# Fitting a nanobody to the aromatic face of a bacterial toxin

The site on this bacterial toxin poses a mixed chemical problem. Its helices display tryptophan, tyrosine and phenylalanine rings among charged side chains, with more nonpolar surface on a nearby strand. A binder has to cover the rings without burying those charges unpaired.

Target sequence: MASYKLSSAAESDLKRIWFRGLDEFGETQADAYYYRFIERFEQLAEQPYIAPAVDDIRQGYRRAVCGVDNIYYRIHGDSIKIMRVLGRQDAQLNL

Starting nanobody: EVQLVESGGGVVQPGGSLRLSCVASRITISTSIMAWYRQTPGNQRDWLATILLDDITAYADSVKGRFTVSRDNAKNTVYLQMNSLRPEDTALYYCRDGRYDYWGQGTLVTVSS

Backbone model:
Amino acid sequence: MASYKLSSAAESDLKRIWFRGLDEFGETQADAYYYRFIERFEQLAEQPYIAPAVDDIRQGYRRAVCGVDNIYYRIHGDSIKIMRVLGRQDAQLNL
Amino acid sequence: EVQLVESGGGVVQPGGSLRLSCVASRITISTSIMAWYRQTPGNQRDWLATILLDDITAYADSVKGRFTVSRDNAKNTVYLQMNSLRPEDTALYYCRDGRYDYWGQGTLVTVSS
Repeated sequence: MASYKLSSAAESDLKRIWFRGLDEFGETQADAYYYRFIERFEQLAEQPYIAPAVDDIRQGYRRAVCGVDNIYYRIHGDSIKIMRVLGRQDAQLNL
Repeated sequence: EVQLVESGGGVVQPGGSLRLSCVASRITISTSIMAWYRQTPGNQRDWLATILLDDITAYADSVKGRFTVSRDNAKNTVYLQMNSLRPEDTALYYCRDGRYDYWGQGTLVTVSS
């Protein structure tokens, strides 16, 4: 079965996103959004090439959308590694 | 039927420590966001700590540095280690499952001199 792994930077990104959701909308909405990421990661692991490559941003990366955020990942054999999860503004600052 | 059962509450002096446990049945905690809340009479439940699927943890400011959430997936159990307890930590403590929104019945913690 296809799998994914998170970089330490992606873990920090998810924590930031979850905490912002908690603060703005409450835990139910923050949890729901977090589970959307998990589901999206699983989909990308099953179909790693479905999202476009963004080598002009960072070599070897692909970019997928989840909600208002972008998932940046690399393909690593029969799995993927989630490198960052960033909003559009954050991507300009942190890739 | 899904159940969350908290235990480990009791009476402790200020500055003391307790470890709460939340044993889950009929759900798998390794695929669930799990959280701890507390409630005093007449007030809403206050969020304290959450543990996400990859053991990423978050804490309310009021407990950061004193409380630690963790889990043991083999025992299907979530823990809350509470250190440096204060009288204002006296409350009924609940664990919560974030996938299906199940709650335990709570375990009472009393901090008094």

Numbering is sequential along each chain, not by an antibody scheme. All structures and outcomes here are a computer model's assessment of the interface, and none is a laboratory measurement. Each trial edits the best design so far, called the incumbent.

## The helical face and the loops against it

Trial 1 makes I33P and R99K. The binder's Ile33, in CDR1, rests against target Asp31, Tyr34 and Tyr35, with a backbone hydrogen bond to Tyr35, which its CDR3 residue Arg99 also touches. The predicted effect is strongly negative, and no reliable binding arrangement emerges. Proline has no backbone NH and restricts the loop, which may be the trouble, though two edits share the result.

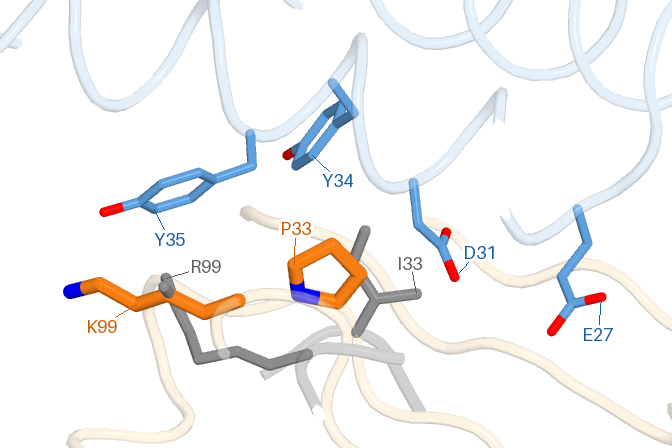
I33P and R99K near target Glu27, Asp31, Tyr34 and Tyr35, with old side chains gray, new ones orange and target residues blue. Dashes in these pictures mark polar contacts in a single prediction; only those that persist from model to model count as bonds in the text.

Trial 2 combines T50Y, L53F and R96N. Binder Thr50 touches target Trp18, Leu53 lies against target Tyr34, Tyr35 and Ile38, and Arg96 forms salt bridges with target Glu27 and Asp31. The combination is predicted to be very damaging. The nanobody docks differently, with Tyr50 bonding to the backbone of target Val65 and Phe53 meeting target Gln43. Two added rings may overcrowd the original site.

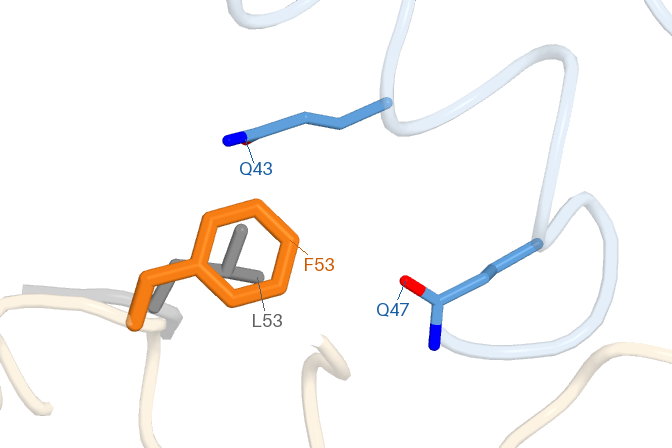
L53F near target Gln43 and Gln47, with the binder models superimposed.

Trial 3 revisits the binder's tyrosine-facing Leu53 and salt-bridging Arg96 with L53I and R96Y. These edits are predicted to be tolerated, with no real change, so the incumbent stays. Ile53 keeps only target Tyr35, while Tyr96 lies against target Glu27 without a charge pair. The salt bridges therefore seem dispensable, unless one edit offsets the other.

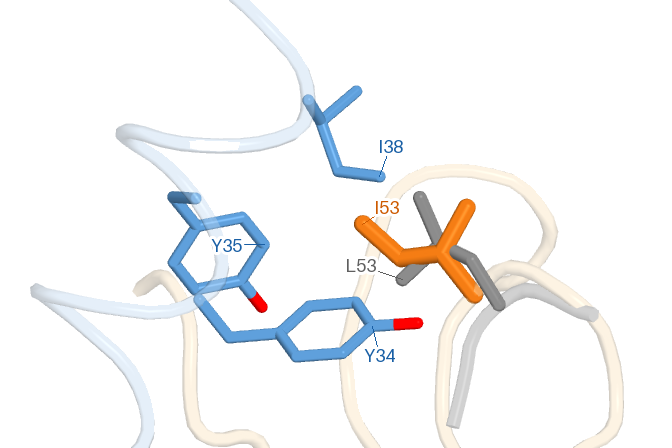
L53I beside target Tyr34, Tyr35 and Ile38.

Trial 4 pairs A58P with R99K. Binder Ala58, in CDR2, touches target Trp18, and Arg99 leans on target Tyr35. The predicted effect is positive, and both edits enter the incumbent. Pro58 spans target Lys15, Trp18 and Phe19, while Lys99 only grazes Tyr35. Binder Asp54 gains a hydrogen bond to target Tyr4 and Ile56 reaches target Leu14, although Thr57 loses its backbone bond to Lys15. Proline rings sit well against aromatic faces, a plausible but unisolated source of the gain.

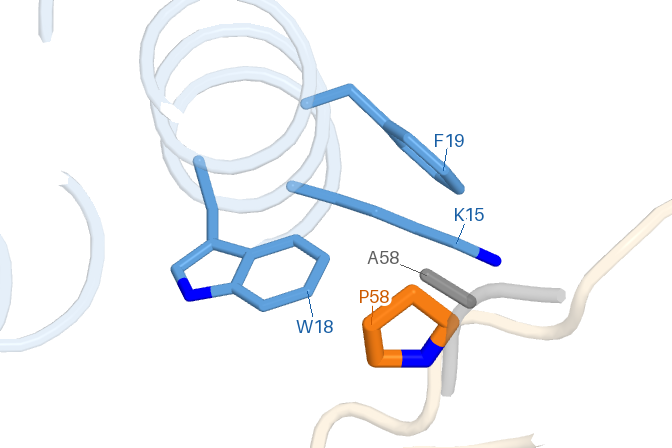
A58P beside target Lys15, Trp18 and Phe19.

Trial 5 brings I33S, L52F and I56L. Binder Ile33 sits on target Asp31, Tyr34 and Tyr35, Leu52 bridges target Trp18 and Tyr34, and Ile56 covers target Glu11, Leu14 and Lys15. A strongly negative effect is predicted. The binder shifts position: Ser33 bonds to target Glu11, Phe52 adds Lys15, and Leu56 moves to Trp18 and Phe19. Reshaping three nonpolar contacts together probably spoils the original fit.

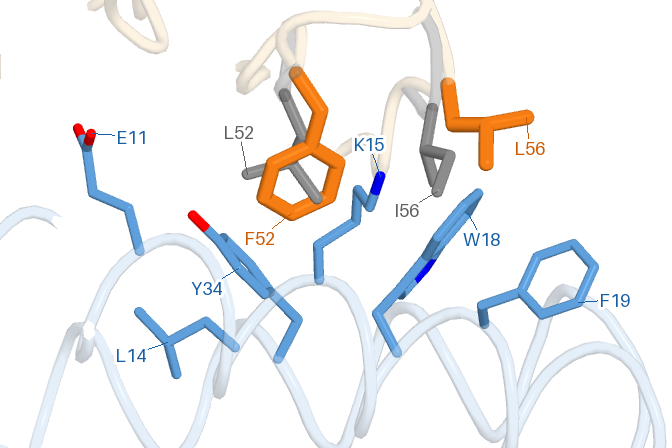
I56L and L52F among target Glu11, Leu14, Lys15, Trp18, Phe19 and Tyr34, with the binder models superimposed.

Trial 6 makes I33S and T57F, changing the binder isoleucine against target Asp31, Tyr34 and Tyr35 and a threonine that brushes target Lys15. This is predicted to be highly damaging. Ser33 keeps the backbone bond and adds hydrogen bonds to Asp31 and Tyr35, but binder Leu53 loses target Tyr34 and Ile38. Phe57 remains peripheral. Polar bonds apparently cannot replace isoleucine's nonpolar bulk.

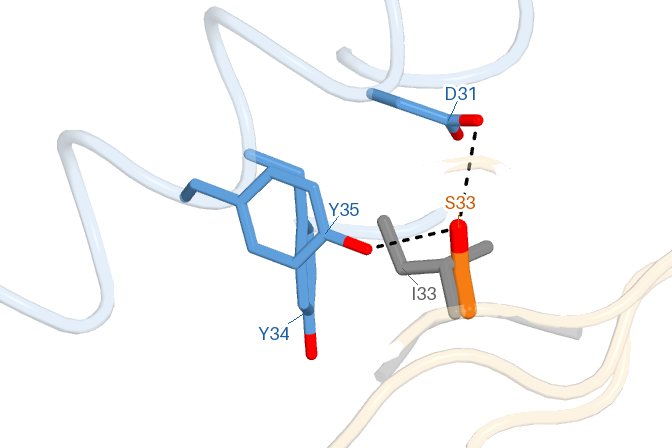
I33S beside target Asp31, Tyr34 and Tyr35.

## The strand edge and the tyrosine pair

Trial 7 tests S32I and D54Y. Binder Ser32 scarcely reaches target Tyr35, while Asp54 hydrogen-bonds to target Tyr4 and touches Leu6 on the strand. The predicted effect is neutral, and neither edit is kept. Ile32 stays marginal. Tyr54 retains the bond and lies against target Tyr4, Leu6 and Ile38, and binder Lys99 settles onto target Tyr35. The contacts do not explain why this brings no gain.

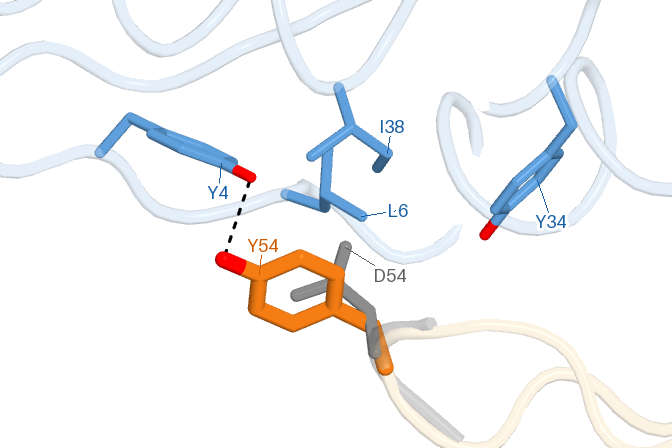
D54Y beside target Tyr4, Leu6, Tyr34 and Ile38.

Trial 8 is I33L alone, swapping the binder residue on target Asp31, Tyr34 and Tyr35 for its isomer. The swap is predicted to be severely damaging, and the model finds no dependable placement. Size and hydrophobicity hardly change, so the position probably needs isoleucine's particular shape, branched next to the backbone.

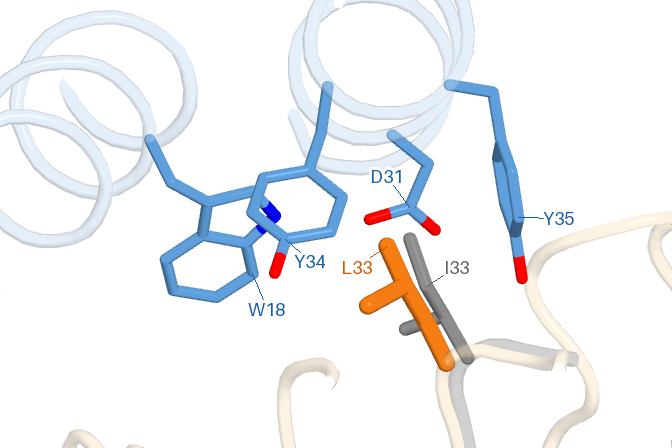
I33L near target Trp18, Asp31, Tyr34 and Tyr35.

Trial 9 is D54H, at the binder aspartate that bonds to target Tyr4 and touches Leu6. This edit is predicted to be advantageous and joins the incumbent. His54 keeps both interactions and adds packing against Tyr4. Binder Lys99 gains target Tyr35, while Leu53 stops packing against Tyr34 and Tyr35. A compact polar ring may suit this edge better than a carboxylate. Tyrosine made similar contacts without a gain alongside S32I, so ring contact may not be the whole explanation.

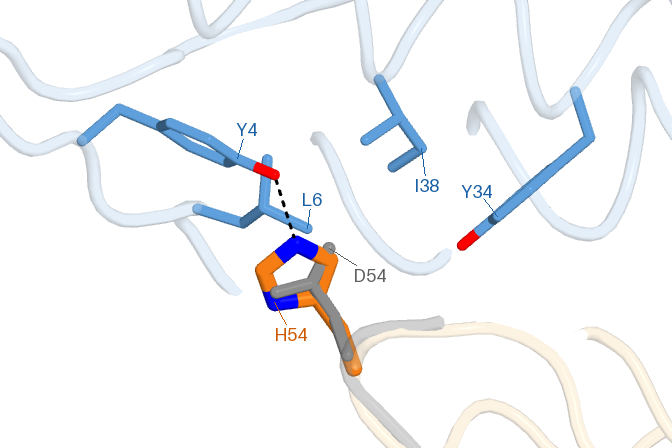
D54H beside target Tyr4, Leu6, Tyr34 and Ile38.

Trial 10 applies I33V and L52Y. Both old binder residues touch target Tyr34, with Ile33 also on Asp31 and Tyr35, and Leu52 on Trp18. The predicted effect is sharply negative, leaving no trustworthy complex. Valine keeps the branching but could leave a gap, and tyrosine could crowd the target's rings. Either might be responsible.

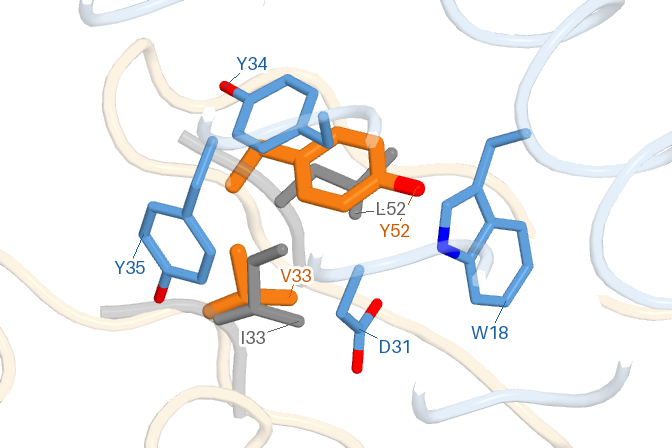
I33V and L52Y near target Trp18, Asp31, Tyr34 and Tyr35.

Trial 11 joins I33P, L53S and H54Y. Binder Ile33 holds its usual place by the target's tyrosine pair, Leu53 touches target Ile38 and bonds through its backbone to Tyr34, and His54 engages target Tyr4 and Leu6. Together the edits are predicted to be very damaging. Pro33 loses Tyr34 and the backbone bond to Tyr35. Ser53 adds hydrogen bonds to both tyrosines, and Tyr54 reaches Ile38, but these apparently cannot compensate for the missing aliphatic side chains.

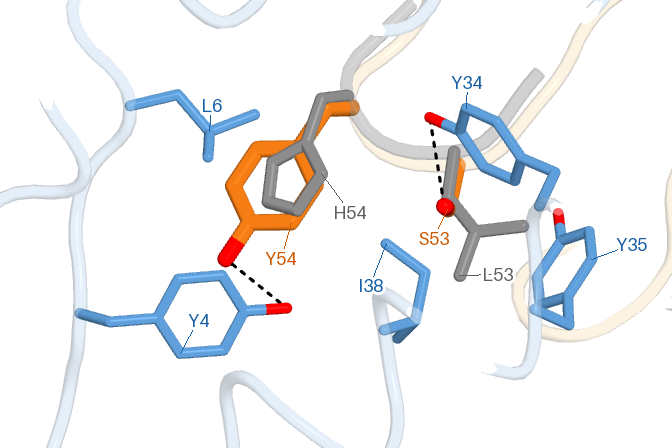
H54Y and L53S beside target Tyr4, Leu6, Tyr34, Tyr35 and Ile38.

## The rim and the center of the site

Trial 12 makes T31R, L53I and D101G. Binder Thr31 and Asp101 only skim target Tyr35 and Thr28, respectively, while Leu53 contacts target Tyr34 and Ile38. Here the predicted effect is positive, and all three edits carry forward. Ile53 keeps the backbone bond and Ile38 while adding Tyr35. Arg31 stays marginal, Gly101 has no lasting contact, and binder Arg96 loses its salt bridge to target Asp31. Better packing or less negative charge near the target's acids could help, though L53I brought no gain alongside R96Y.

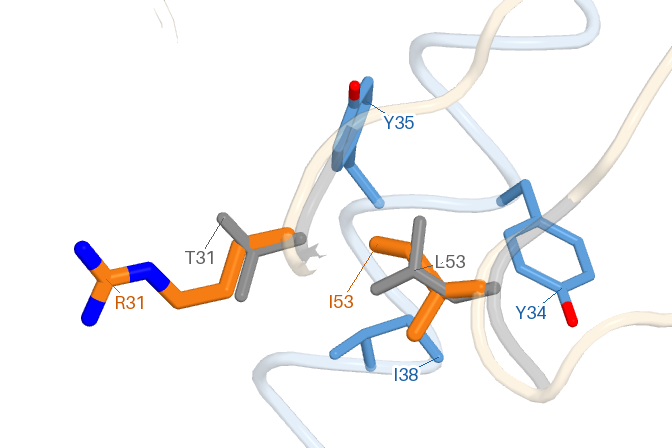
L53I and T31R near target Tyr34, Tyr35 and Ile38.

Trial 13 tries R31T, I53P and T57L. Binder Arg31 and Thr57 lightly touch target Tyr35 and Lys15, respectively, and Ile53 lies on target Tyr35 and Ile38, its backbone bonded to Tyr34. The set is predicted to be damaging. Pro53 keeps that bond but trades Tyr35 packing for Tyr34, while Thr31 and Leu57 stay peripheral. Binder Arg96 regains its salt bridge to target Asp31, so that pair seems less important than the loop's fit or the lost arginine.

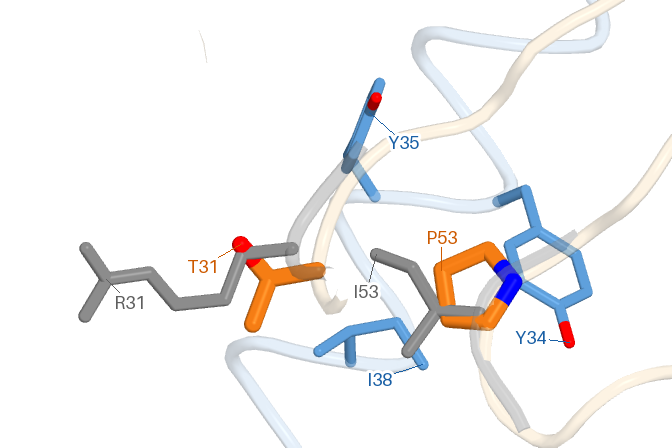
I53P and R31T near target Tyr34, Tyr35 and Ile38.

Trial 14 uses R31S, I33F and K99W. All three old binder residues meet target Tyr35: Arg31 faintly, Lys99 by packing, and Ile33 with a backbone bond, besides touching Asp31 and Tyr34. A large negative effect is predicted. Ser31 and Trp99 keep their predecessors' contacts, and Phe33 touches the same neighbors but loses the backbone bond. Its ring may hold the loop too far away.

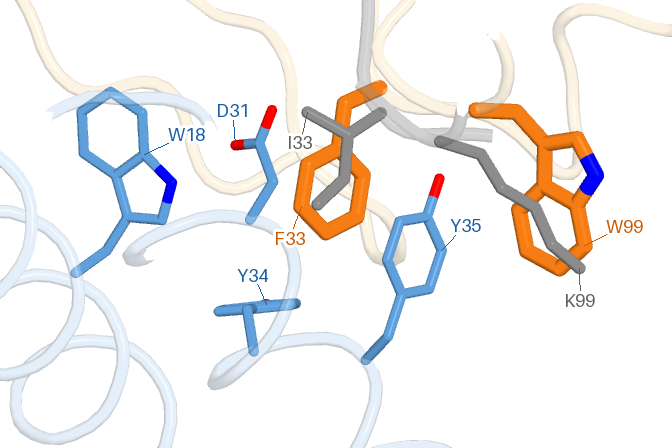
I33F and K99W near target Trp18, Asp31, Tyr34 and Tyr35.

Trial 15 makes L52V and G98Q. Binder Leu52 spans target Trp18 and Tyr34, and Gly98 just brushes target Asp31 and Tyr35. The pair is predicted to be highly damaging, with no convincing docking. Valine may be too short to span the rings, or glutamine may not fit where glycine did.

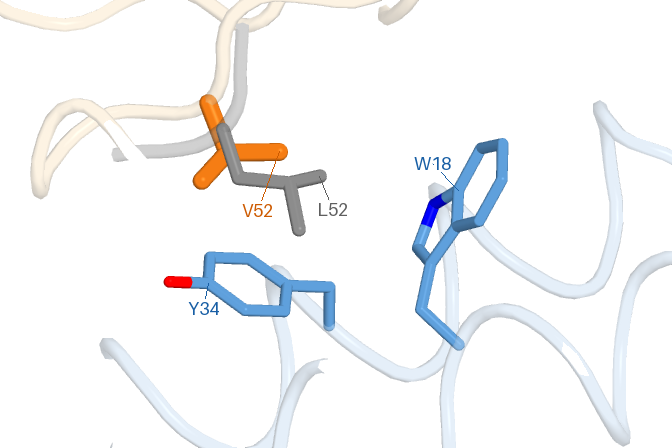
L52V near target Trp18 and Tyr34.

Trial 16 couples L52I with P58Y. Both old binder residues touch target Trp18, with Leu52 also on Tyr34 and Pro58 on Lys15 and Phe19. The predicted effect is heavily negative. Ile52 keeps only Tyr34, and Tyr58 touches only Lys15, bonding to its backbone. Binder Ile53 also loses its backbone bond and its contact with target Tyr35. Uncovering Trp18 from two sides is a likely cause.

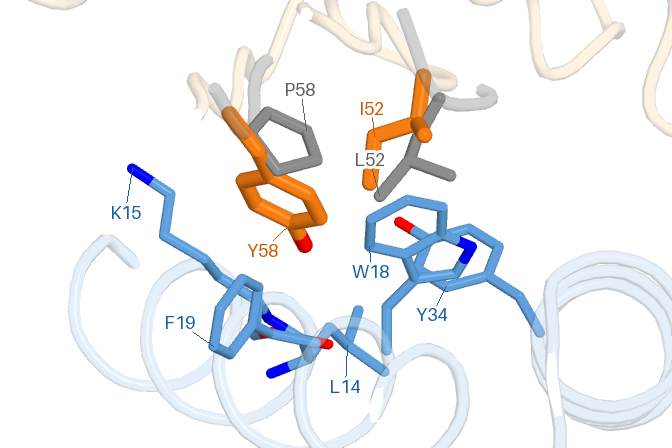
P58Y and L52I among target Leu14, Lys15, Trp18, Phe19 and Tyr34.

Trial 17 combines I33G, I56T and Y59H. Binder Ile33 rests on target Asp31, Tyr34 and Tyr35, Ile56 covers target Glu11, Leu14 and Lys15, and Tyr59 grazes target Phe19. This is predicted to be severely damaging. Gly33 retains only the backbone bond, Thr56 only Lys15, and His59 nothing steady. Binder His54 also lets go of target Tyr4. The lost nonpolar surface probably explains much of the decline.

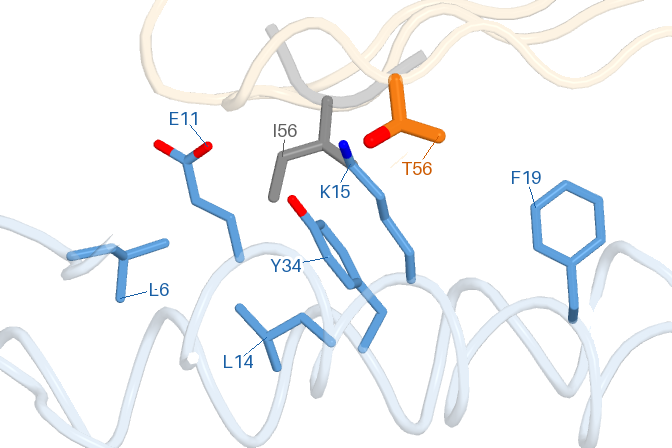
I56T among target Leu6, Glu11, Leu14, Lys15, Phe19 and Tyr34.

## What this target wants from a binder

The best design is the incumbent from trial 12, carrying T31R, L53I, D54H, A58P, R99K and D101G. Its predicted interface is confident and much better than the starting one.

Best design: EVQLVESGGGVVQPGGSLRLSCVASRITISRSIMAWYRQTPGNQRDWLATILIHDITPYADSVKGRFTVSRDNAKNTVYLQMNSLRPEDTALYYCRDGKYGYWGQGTLVTVSS

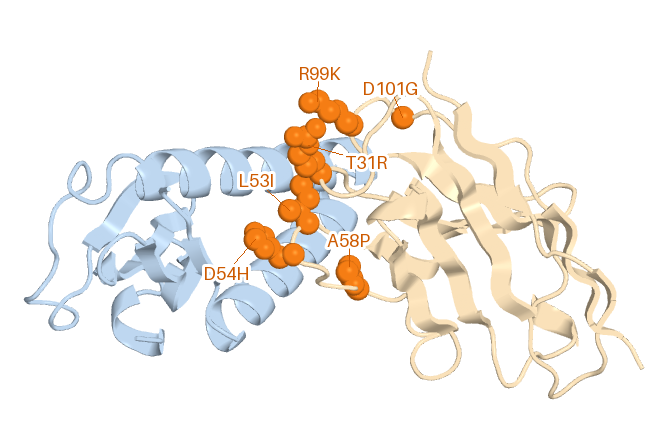
The whole complex, with the target pale blue, the binder pale orange and side chains differing from the start as orange spheres.

The predictions favor closely fitted aliphatic side chains against the target's rings. Keep binder Ile33 on target Asp31, Tyr34 and Tyr35, since even leucine alone is damaging there. Keep binder Leu52 between target Trp18 and Tyr34, and Ile56 along target Leu14, although these were only changed alongside other edits.

Around that core, the predictions favor binder Pro58 on target Trp18 and Phe19, Ile53 by target Tyr35 and Ile38, and His54 as a hydrogen-bonding ring against target Tyr4. The binder's unedited Trp47 completes the cover over target Trp18, Phe19 and Leu22. At the rim, binder Lys99 rests on target Tyr35 and Arg96 pairs with target Glu27, though salt bridges appear secondary.

Avoid crowding the center with larger rings, shrinking its aliphatic residues, or trading their packing for extra hydrogen bonds.